Antibody substitutions against a bacterial GIY-YIG protein

The target is a bacterial GIY-YIG domain-containing protein: MYYVYILQSEKDKSRYIGATADLQKRVKQHNGHGTKSTKLKTPYILLWYCTFVEKEKAYAFEKYLKSSSGYAFTKKRLI

The starting antibody Fv, numbered sequentially along its heavy (H:) and light (L:) chains, is: VH: EVQLVQSGAEVKKPGASVKVSCKASGYTFTKHNIHWVRQAPGQGLEWIGGIVPGIDLAFYRRKFQGRVTMTADTSTSTVYMELSSLRSEDTAVYYCARWDVFERYYHYWGQGTLVTVSS VL: DVQVTQSPSSLSASVGDRVTITCRSSWSVTTSYGYNNLSWYLHKPGKAPQLLIYEASNRASGVPDRFSGSGSGTDFTLTISSLQPEDFATYYCQQTRNAPFTFGQGTKVEIK

Predicted structure:
């Protein structure tokens, strides 16, 4: 099971798009094991996610969401 | 019919912990998130955080970080919220509510659990 | 955090009155494509909050058409066109665009 997700820093409201096989581990990394600068942006809150069976489809969708077209879609439909 | 049924009222002393349950029925438990909202006497509604039950992934409002833990049991379709180091200002009615990442509002709520913190 | 301020904090009204409640956020809660991340809830003591309006202007299932919502950006309004006895309650708006998902402080509607 593969995840594509959007996080938001509660501190500065910046948003992060990612993909992972282990969403719990990845969010824990964002909130606990980062550099000094990323630690100052915690907590990260899960705004949105979806699941894929196939790894390649998840990472393709992440790439799409990071494109200009995906940004417009995200703003309209996801967040 | 979607239902969220919470555990009963609790009375605790300062410094103790409380664990409130929220049992879900009428939908696929792992397909939706559960958020927690509270209301202290004479105060408004306050968002605490939420959980993704299928992967036991919780996230918390900054003011509760370090004092709140949310967990899920998929075998009983139940979410738990534990609040530690209780203070008198934690006296409130605690609600669970179902969250949909696309719709982003609370249509279904638990009945509420009164937690009273007093010496 | 996005601050959400309701006005008024309380009001007294009679059955049949038109009631207007405003909700103002410190940041826009409307997406660039016009999607409004703002909801209105009714709350009575001893009961769970009840969703009235979602996406600023859509009535939830089973909500009477005397309730309406409008607005975008930072300014939103809940209107009750003809107040009924069951409408005496506290009303909350909530933004869900930016975490934490903040509620307004509430507007208590009381019998005059």
């Amino acid at each position: 099971m593969y995840y594509v997700y959007i996080l938001q820093s509660e501190k500065d409201k910046s948003r992060y798009i990612g993909a992972t096989a282990d969403l719990q581990k990845r969010v824990k990394q964002h909130n606990g094991h980062g550099t000094k600068s990323t630690k100052l942006k915690t907590p990260y809150i899960l705004l949105w996610y979806c699941t894929f069976v196939e790894k390649e489809k998840a990472y393709a969708f992440e790439k799409y969401l990071k494109s200009s077209s995906g940004y417009a879609f995200t703003k309209k439909r996801l967040i | 019919e979607v239902q969220l049924v919470q555990s009963g009222a609790e009375v605790k002393k300062p410094g103790a912990s409380v664990k409130v349950s929220c049992k879900a029925s009428g939908y696929t438990f792992t397909k939706h998130n559960i958020h927690w909202v509270r209301q202290a006497p004479g105060q408004g509604l306050e968002w605490i955080g939420g959980i993704v039950p299928g992967i036991d992934l919780a996230f918390y409002r900054r003011k509760f970080q370090g004092r709140v833990t949310m967990t899920a049991d998929t075998s009983t379709s139940t979410v738990y919220m534990e609040l530690s180091s209780l203070r008198s200002e934690d006296t409130a009615v605690y609600y669970c509510a179902r969250w949909d990442v696309f719709e982003r509002y609370y249509h279904y709520w638990g009945q509420g659990t009164l937690v009273t913190v007093s010496s | 955090d996005v601050q959400v301020t309701q006005s008024p904090s309380s009001l007294s009204a009679s059955v049949g009155d038109r009631v207007t409640i405003t909700c103002r956020s410190s940041w826009s809660v409307t997406t660039s494509y016009g999607y409004n991340n703002l909801s209105w809830y009714l709350h009575k003591p001893g009961k769970a909050p009840q969703l009235l309006i979602y996406e600023a202007s859509n009535r939830a299932s089973g909500v009477p058409d005397r309730f309406s919502g409008s607005g975008s950006g930072t300014d939103f309004t809940l209107t009750i066109s003809s107040l009924q006895p069951e409408d005496f309650a506290t009303y909350y708006c909530q933004q869900t665009r930016n975490a934490p998902f903040t509620f307004g402080q509430g507007t208590k509607v009381e019998i005059k």

All structures and outcomes here come from computed predictions, not measurements.

Q: H:L57 rests against target L23, Q24 and V27, while L:R97 makes a backbone hydrogen bond to target R15. Would a mutant with L to D at H:57 and R to K at L:97 be expected to outcompete the start?

A: No, it is predicted to lose badly, and no reliable pose emerges. Burying a charge against hydrophobic residues is the likelier culprit, though neither substitution is tested alone.

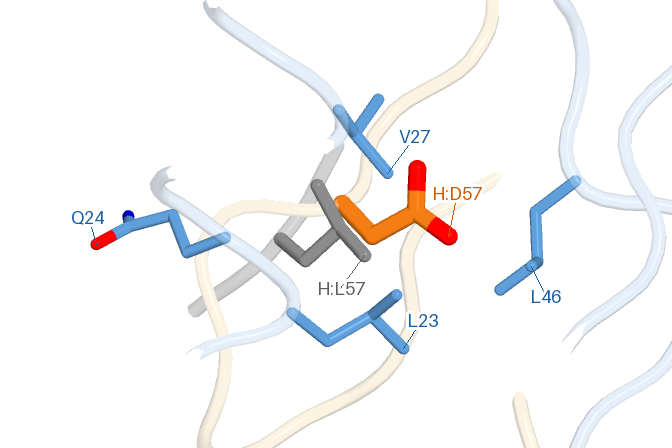
L to D at H:57, overlaid on the earlier pose, with the old side chain gray, the new one orange and target L23, Q24, V27 and L46 blue. In every panel, a dashed line is a polar contact in that particular model; only those that persist from model to model count as bonds in the text.

Q: The backbone of H:D56 bonds to target Q24, and H:F102 touches target W48 and L78. Is D to N at H:56 with F to S at H:102 an improvement?

A: No, predicted binding is on par with the start, which stays. The backbone bond survives, while H:S102 has no lasting contact. The aromatic ring may be dispensable.

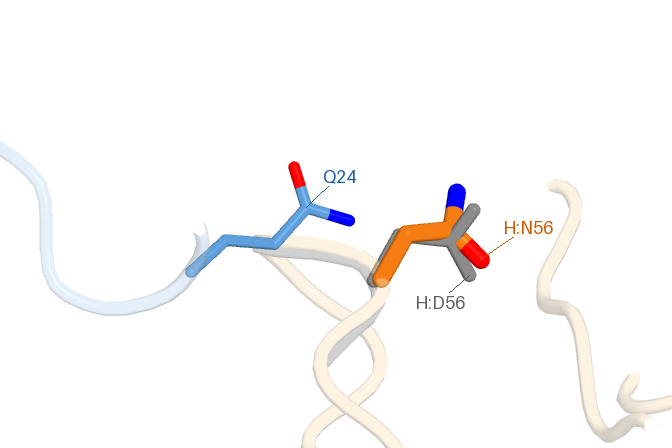
D to N at H:56, beside target Q24.

Q: L:R97 sits near positively charged target R15 and K75. L:A99 touches target I45 and makes backbone bonds to Q8 and K13. Do R to I at L:97 and A to L at L:99 strengthen or weaken the modelled complex?

A: They weaken it greatly in the prediction, leaving the pose uncertain. Leucine may be too bulky where the backbone approaches so closely.

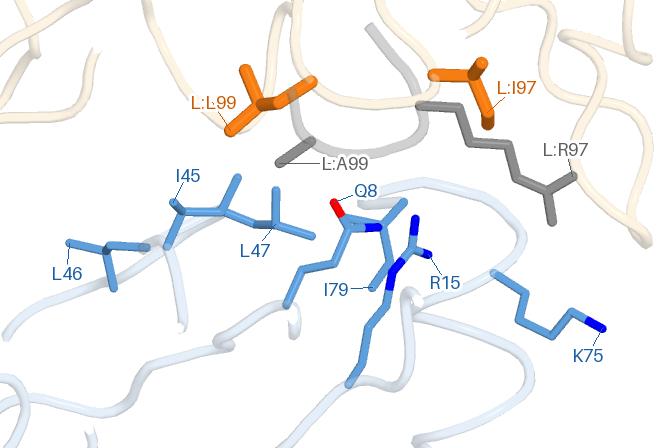
R to I at L:97 and A to L at L:99, near target Q8, R15, I45 and K75.

Q: H:F59 lies against target I45 and L46. Should F to V at H:59 give better or worse predicted binding than the start?

A: Worse; computed binding drops, with no dependable pose. Valine probably cannot cover the hydrophobic surface that the ring reaches.

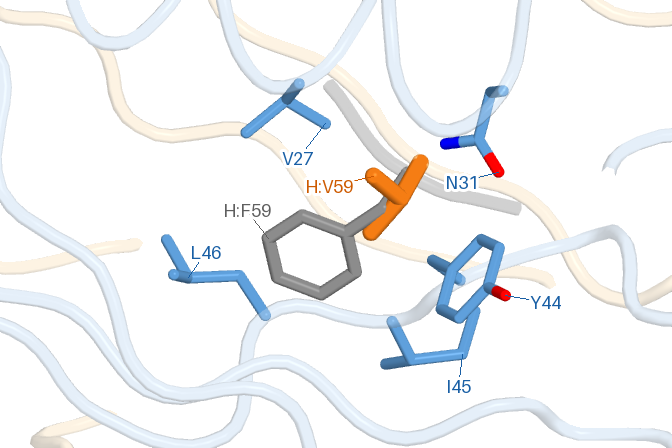
F to V at H:59, near target Y44, I45 and L46.

Q: H:L57 meets target L23, Q24 and V27, and L:A99 meets target Q8, K13 and I45. Is the predicted effect on affinity of L to R at H:57 with A to V at L:99 positive, negative or null?

A: Strongly negative, and the modelled placement is unclear. Both larger side chains could crowd snug sites.

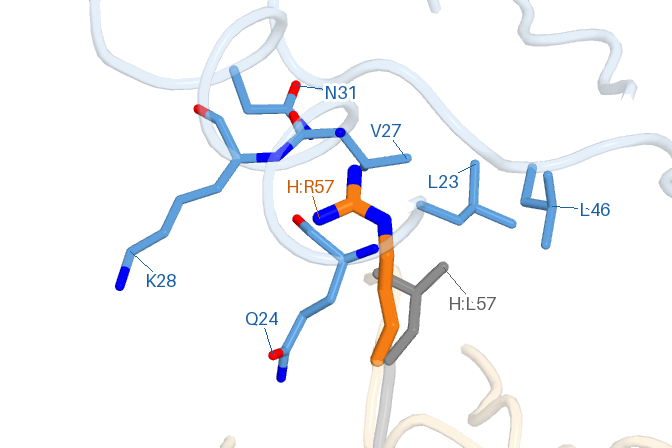
L to R at H:57, overlaid on the earlier pose near target L23, Q24, V27 and K28.

Q: H:V52 touches target Y49, and L:N98 hydrogen-bonds to target Q8. Is V to T at H:52 with N to S at L:98 harmful or helpful?

A: Very harmful, apparently, with no convincing pose predicted. Threonine adds polarity to a hydrophobic contact and serine shortens a polar reach, so either could contribute.

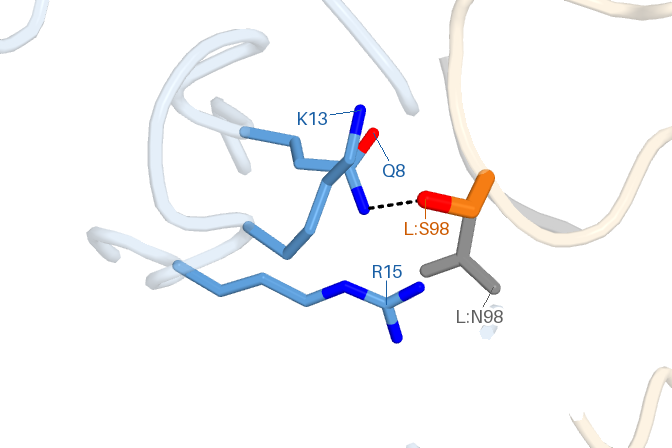
N to S at L:98, near target Q8, K13 and R15.

Q: H:V101 sits against target W48 and Y49. Would V to Q at H:101 be expected to outcompete the start?

A: Yes, it is predicted to win, and becomes the best design so far. Glutamine keeps the W48 contact and hydrogen-bonds to the backbone of Y49. That seemingly outweighs a lost bond between H:R104 and the backbone of target L47.

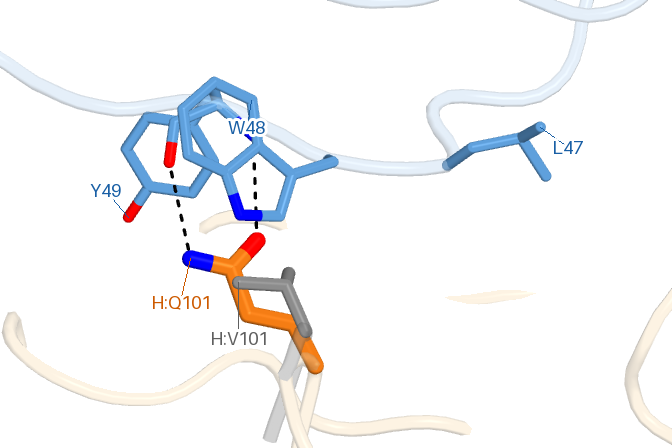
V to Q at H:101, beside target L47, W48 and Y49.

Q: H:V52 contacts target Y49, and H:F59 covers target I45 and L46. Is V to M at H:52 with F to V at H:59 an improvement on the best design so far?

A: No, it is a large predicted step backward, without a trustworthy pose. Valine at H:59 already hurts alone, and methionine may add crowding.

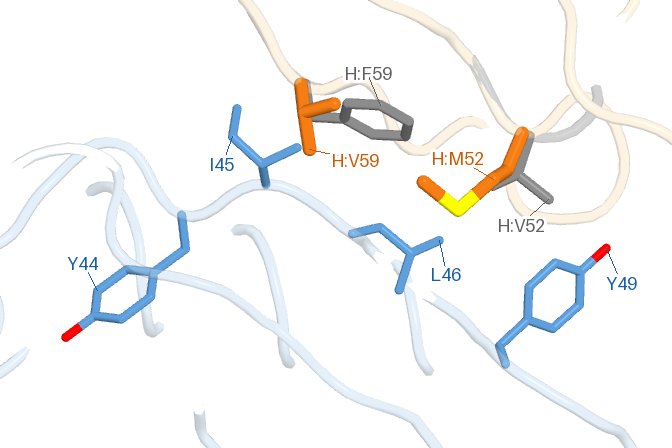
V to M at H:52 and F to V at H:59, overlaid on the earlier pose near target I45, L46 and Y49.

Q: H:F59 covers target I45 and L46, while H:E103 only grazes target R77. Do F to Y at H:59 and E to D at H:103 strengthen or weaken the modelled complex?

A: They are predicted to do neither, and are not kept. Tyrosine preserves both contacts, suggesting that either aromatic ring serves. H:D103 makes no consistent contact.

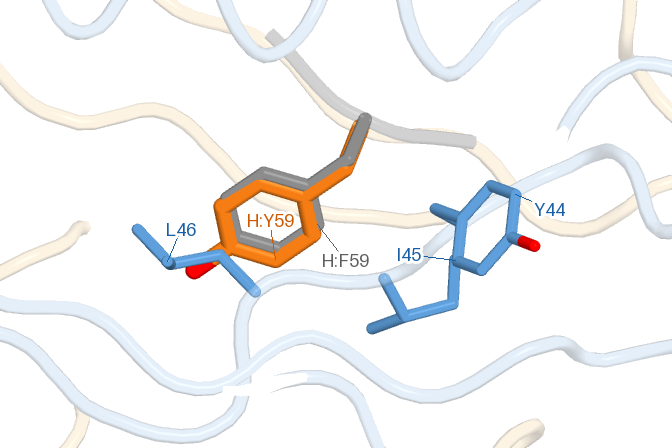
F to Y at H:59, beside target Y44, I45 and L46.

Q: L:P100 rests on target E10. Should P to Y at L:100 give better or worse predicted binding?

A: Worse; computed binding drops. Tyrosine keeps E10 and adds target I45, and H:R104 regains its bond. However, H:R62 and L:N98 lose hydrogen bonds to target E10 and R15 respectively, and L:D1 loses its salt bridge to target K13. The ring probably disturbs this polar network.

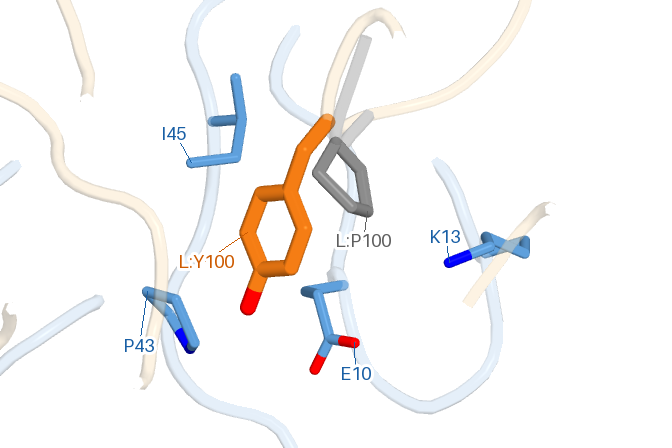
P to Y at L:100, near target E10, K13, P43 and I45.

Q: H:L57 touches target L23, Q24 and V27, and H:F59 touches target I45 and L46. Is the predicted effect on affinity of L to P at H:57 with F to N at H:59 positive, negative or null?

A: Sharply negative, with the modelled pose unresolved. The pair likely strips away much of the loop's hydrophobic packing, and proline may also distort its backbone.

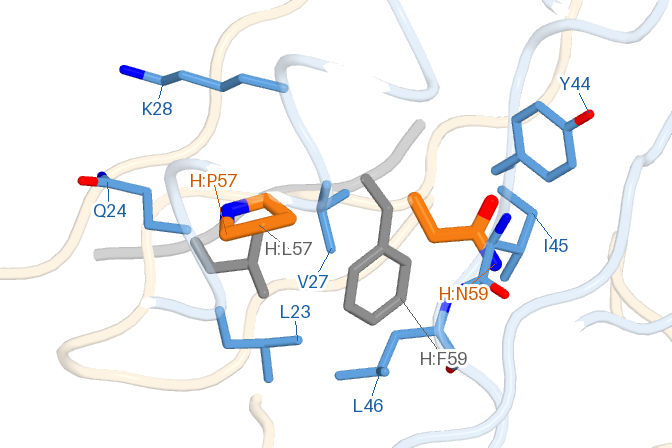
L to P at H:57 and F to N at H:59, overlaid on the earlier pose near target L23, V27, I45 and L46.

Q: L:A56 has no regular target contact, while L:N98 hydrogen-bonds to target Q8 and R15. Is A to G at L:56 with N to S at L:98 harmful or helpful?

A: Harmful, according to the prediction. Serine keeps Q8 but loses R15, and glycine adds no contact. Shorter reach may matter, as may a more flexible loop.

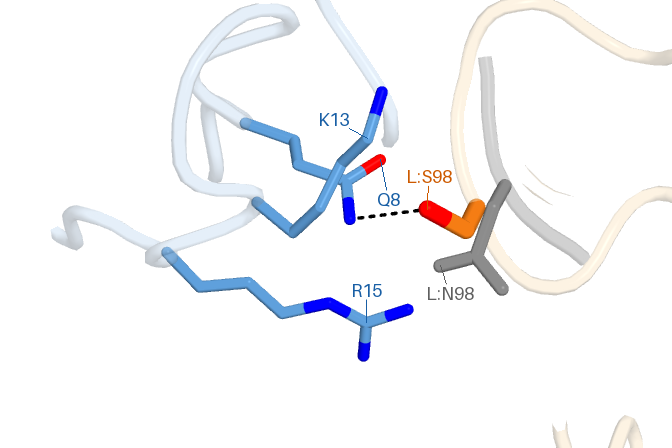
N to S at L:98, with target Q8, K13 and R15.

Q: H:F102 now leans on target W48, and L:P100 on target E10. Would F to I at H:102 with P to L at L:100 be expected to outcompete the best design so far?

A: No, it is predicted to lose heavily, and cannot be placed reliably. Earlier mutants point toward the loss of proline, which may hold its loop in shape.

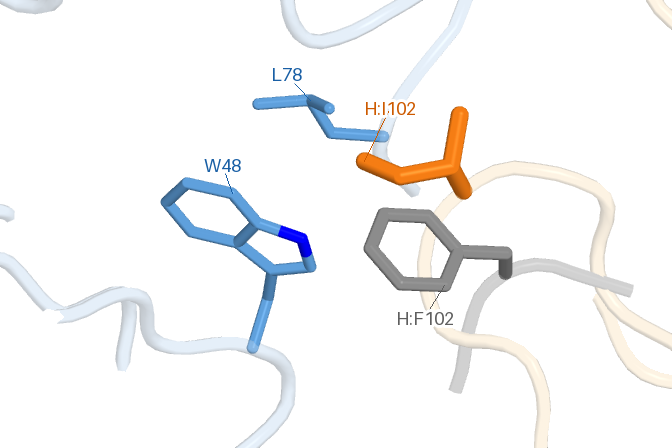
F to I at H:102, near target W48 and L78.

Q: L:T31 brushes target K75, K76 and I79, and L:Y35 lies on target R77. Is T to N at L:31 with Y to R at L:35 an improvement?

A: Yes, a predicted improvement, and both carry forward. Asparagine touches target K75 and bonds to the backbone of K75 and I79, while arginine bonds to that of R77 and L78. H:F102 regains target L78, though L:Y33 loses target A72 and L:N98 its bond to target R15. Both new side chains donate hydrogen bonds, which likely suits exposed carbonyls at the end of the target's last helix.

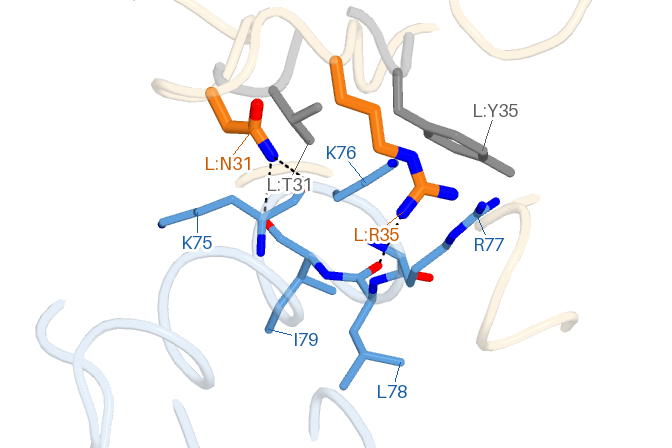
T to N at L:31 and Y to R at L:35, beside target K75 through I79.

Q: H:F102 touches target W48 and L78, and L:P100 touches target E10. Do F to T at H:102 and P to K at L:100 strengthen or weaken the modelled complex?

A: They are predicted to weaken it severely. Threonine falls out of steady contact, and lysine touches E10 without forming a salt bridge. H:I55 and L:N31 lose hydrogen bonds to target Q24 and I79 respectively. Losing proline is again a plausible cause, though threonine may contribute.

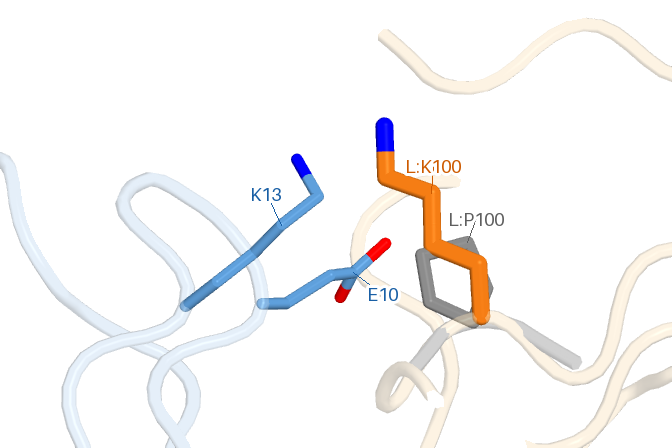
P to K at L:100, near target E10 and K13.

Q: H:N33 skims target L46 and Y49, and L:N37 has no stable contact. Is N to V at H:33 with N to F at L:37 harmful or helpful?

A: Helpful in the prediction, so both are kept. Phenylalanine settles against target I79, while valine only grazes Y49. L:R35 gains a bond to the backbone of target K76 and L:F101 reaches target I45, though L:R97 loses its bond to target R15. Covering hydrophobic I79 could explain the gain, but the two substitutions are not separated.

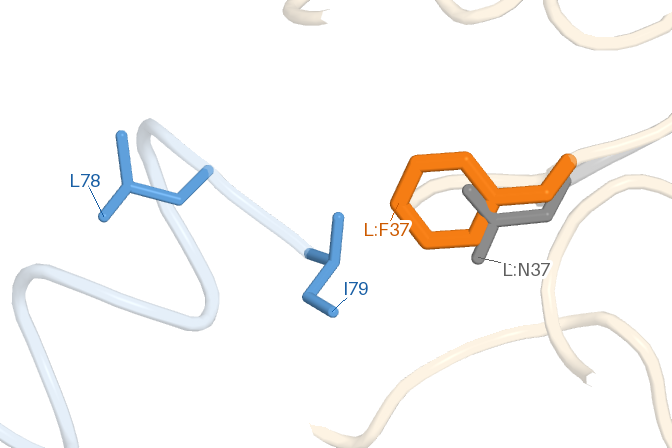
N to F at L:37, beside target L78 and I79.

The best design overall carries H:V33, H:Q101, L:N31, L:R35 and L:F37, has a confidently modelled interface, and is predicted to bind far better than the start: VH: EVQLVQSGAEVKKPGASVKVSCKASGYTFTKHVIHWVRQAPGQGLEWIGGIVPGIDLAFYRRKFQGRVTMTADTSTSTVYMELSSLRSEDTAVYYCARWDQFERYYHYWGQGTLVTVSS VL: DVQVTQSPSSLSASVGDRVTITCRSSWSVTNSYGRNFLSWYLHKPGKAPQLLIYEASNRASGVPDRFSGSGSGTDFTLTISSLQPEDFATYYCQQTRNAPFTFGQGTKVEIK

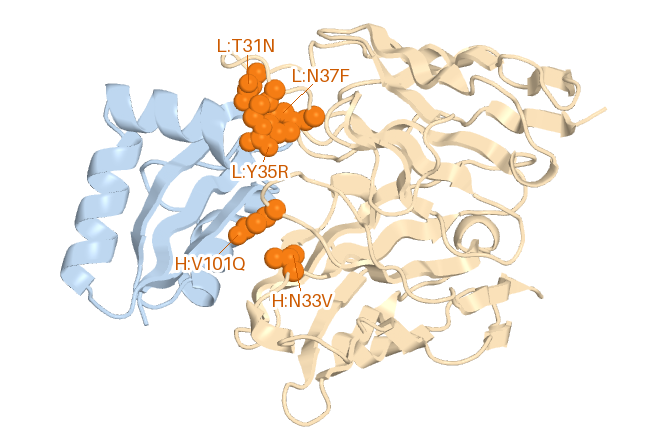
The final complex, with the target pale blue, the binder pale orange and side chains that differ from the start as orange spheres.

The predictions favor hydrophobic contacts from the heavy chain: leucine at H:57 against target L23 and V27, an aromatic ring at H:59 over target I45 and L46, and valine at H:52 beside target Y49. They also favor side chains that hydrogen-bond to the target's backbone, with glutamine at H:101 for Y49 and asparagine at L:31 and arginine at L:35 for the C-terminal stretch. Phenylalanine at L:37 appears to suit target I79.

Near target Q8, E10 and K13, the predictions favor keeping polar L:N98, small L:A99 and rigid L:P100. They disfavor charge or proline at H:57, losing the ring at H:59, added bulk at L:99 and replacing the proline at L:100. Only H:59, H:101 and L:100 are tested through single substitutions, so the other preferences are less certain.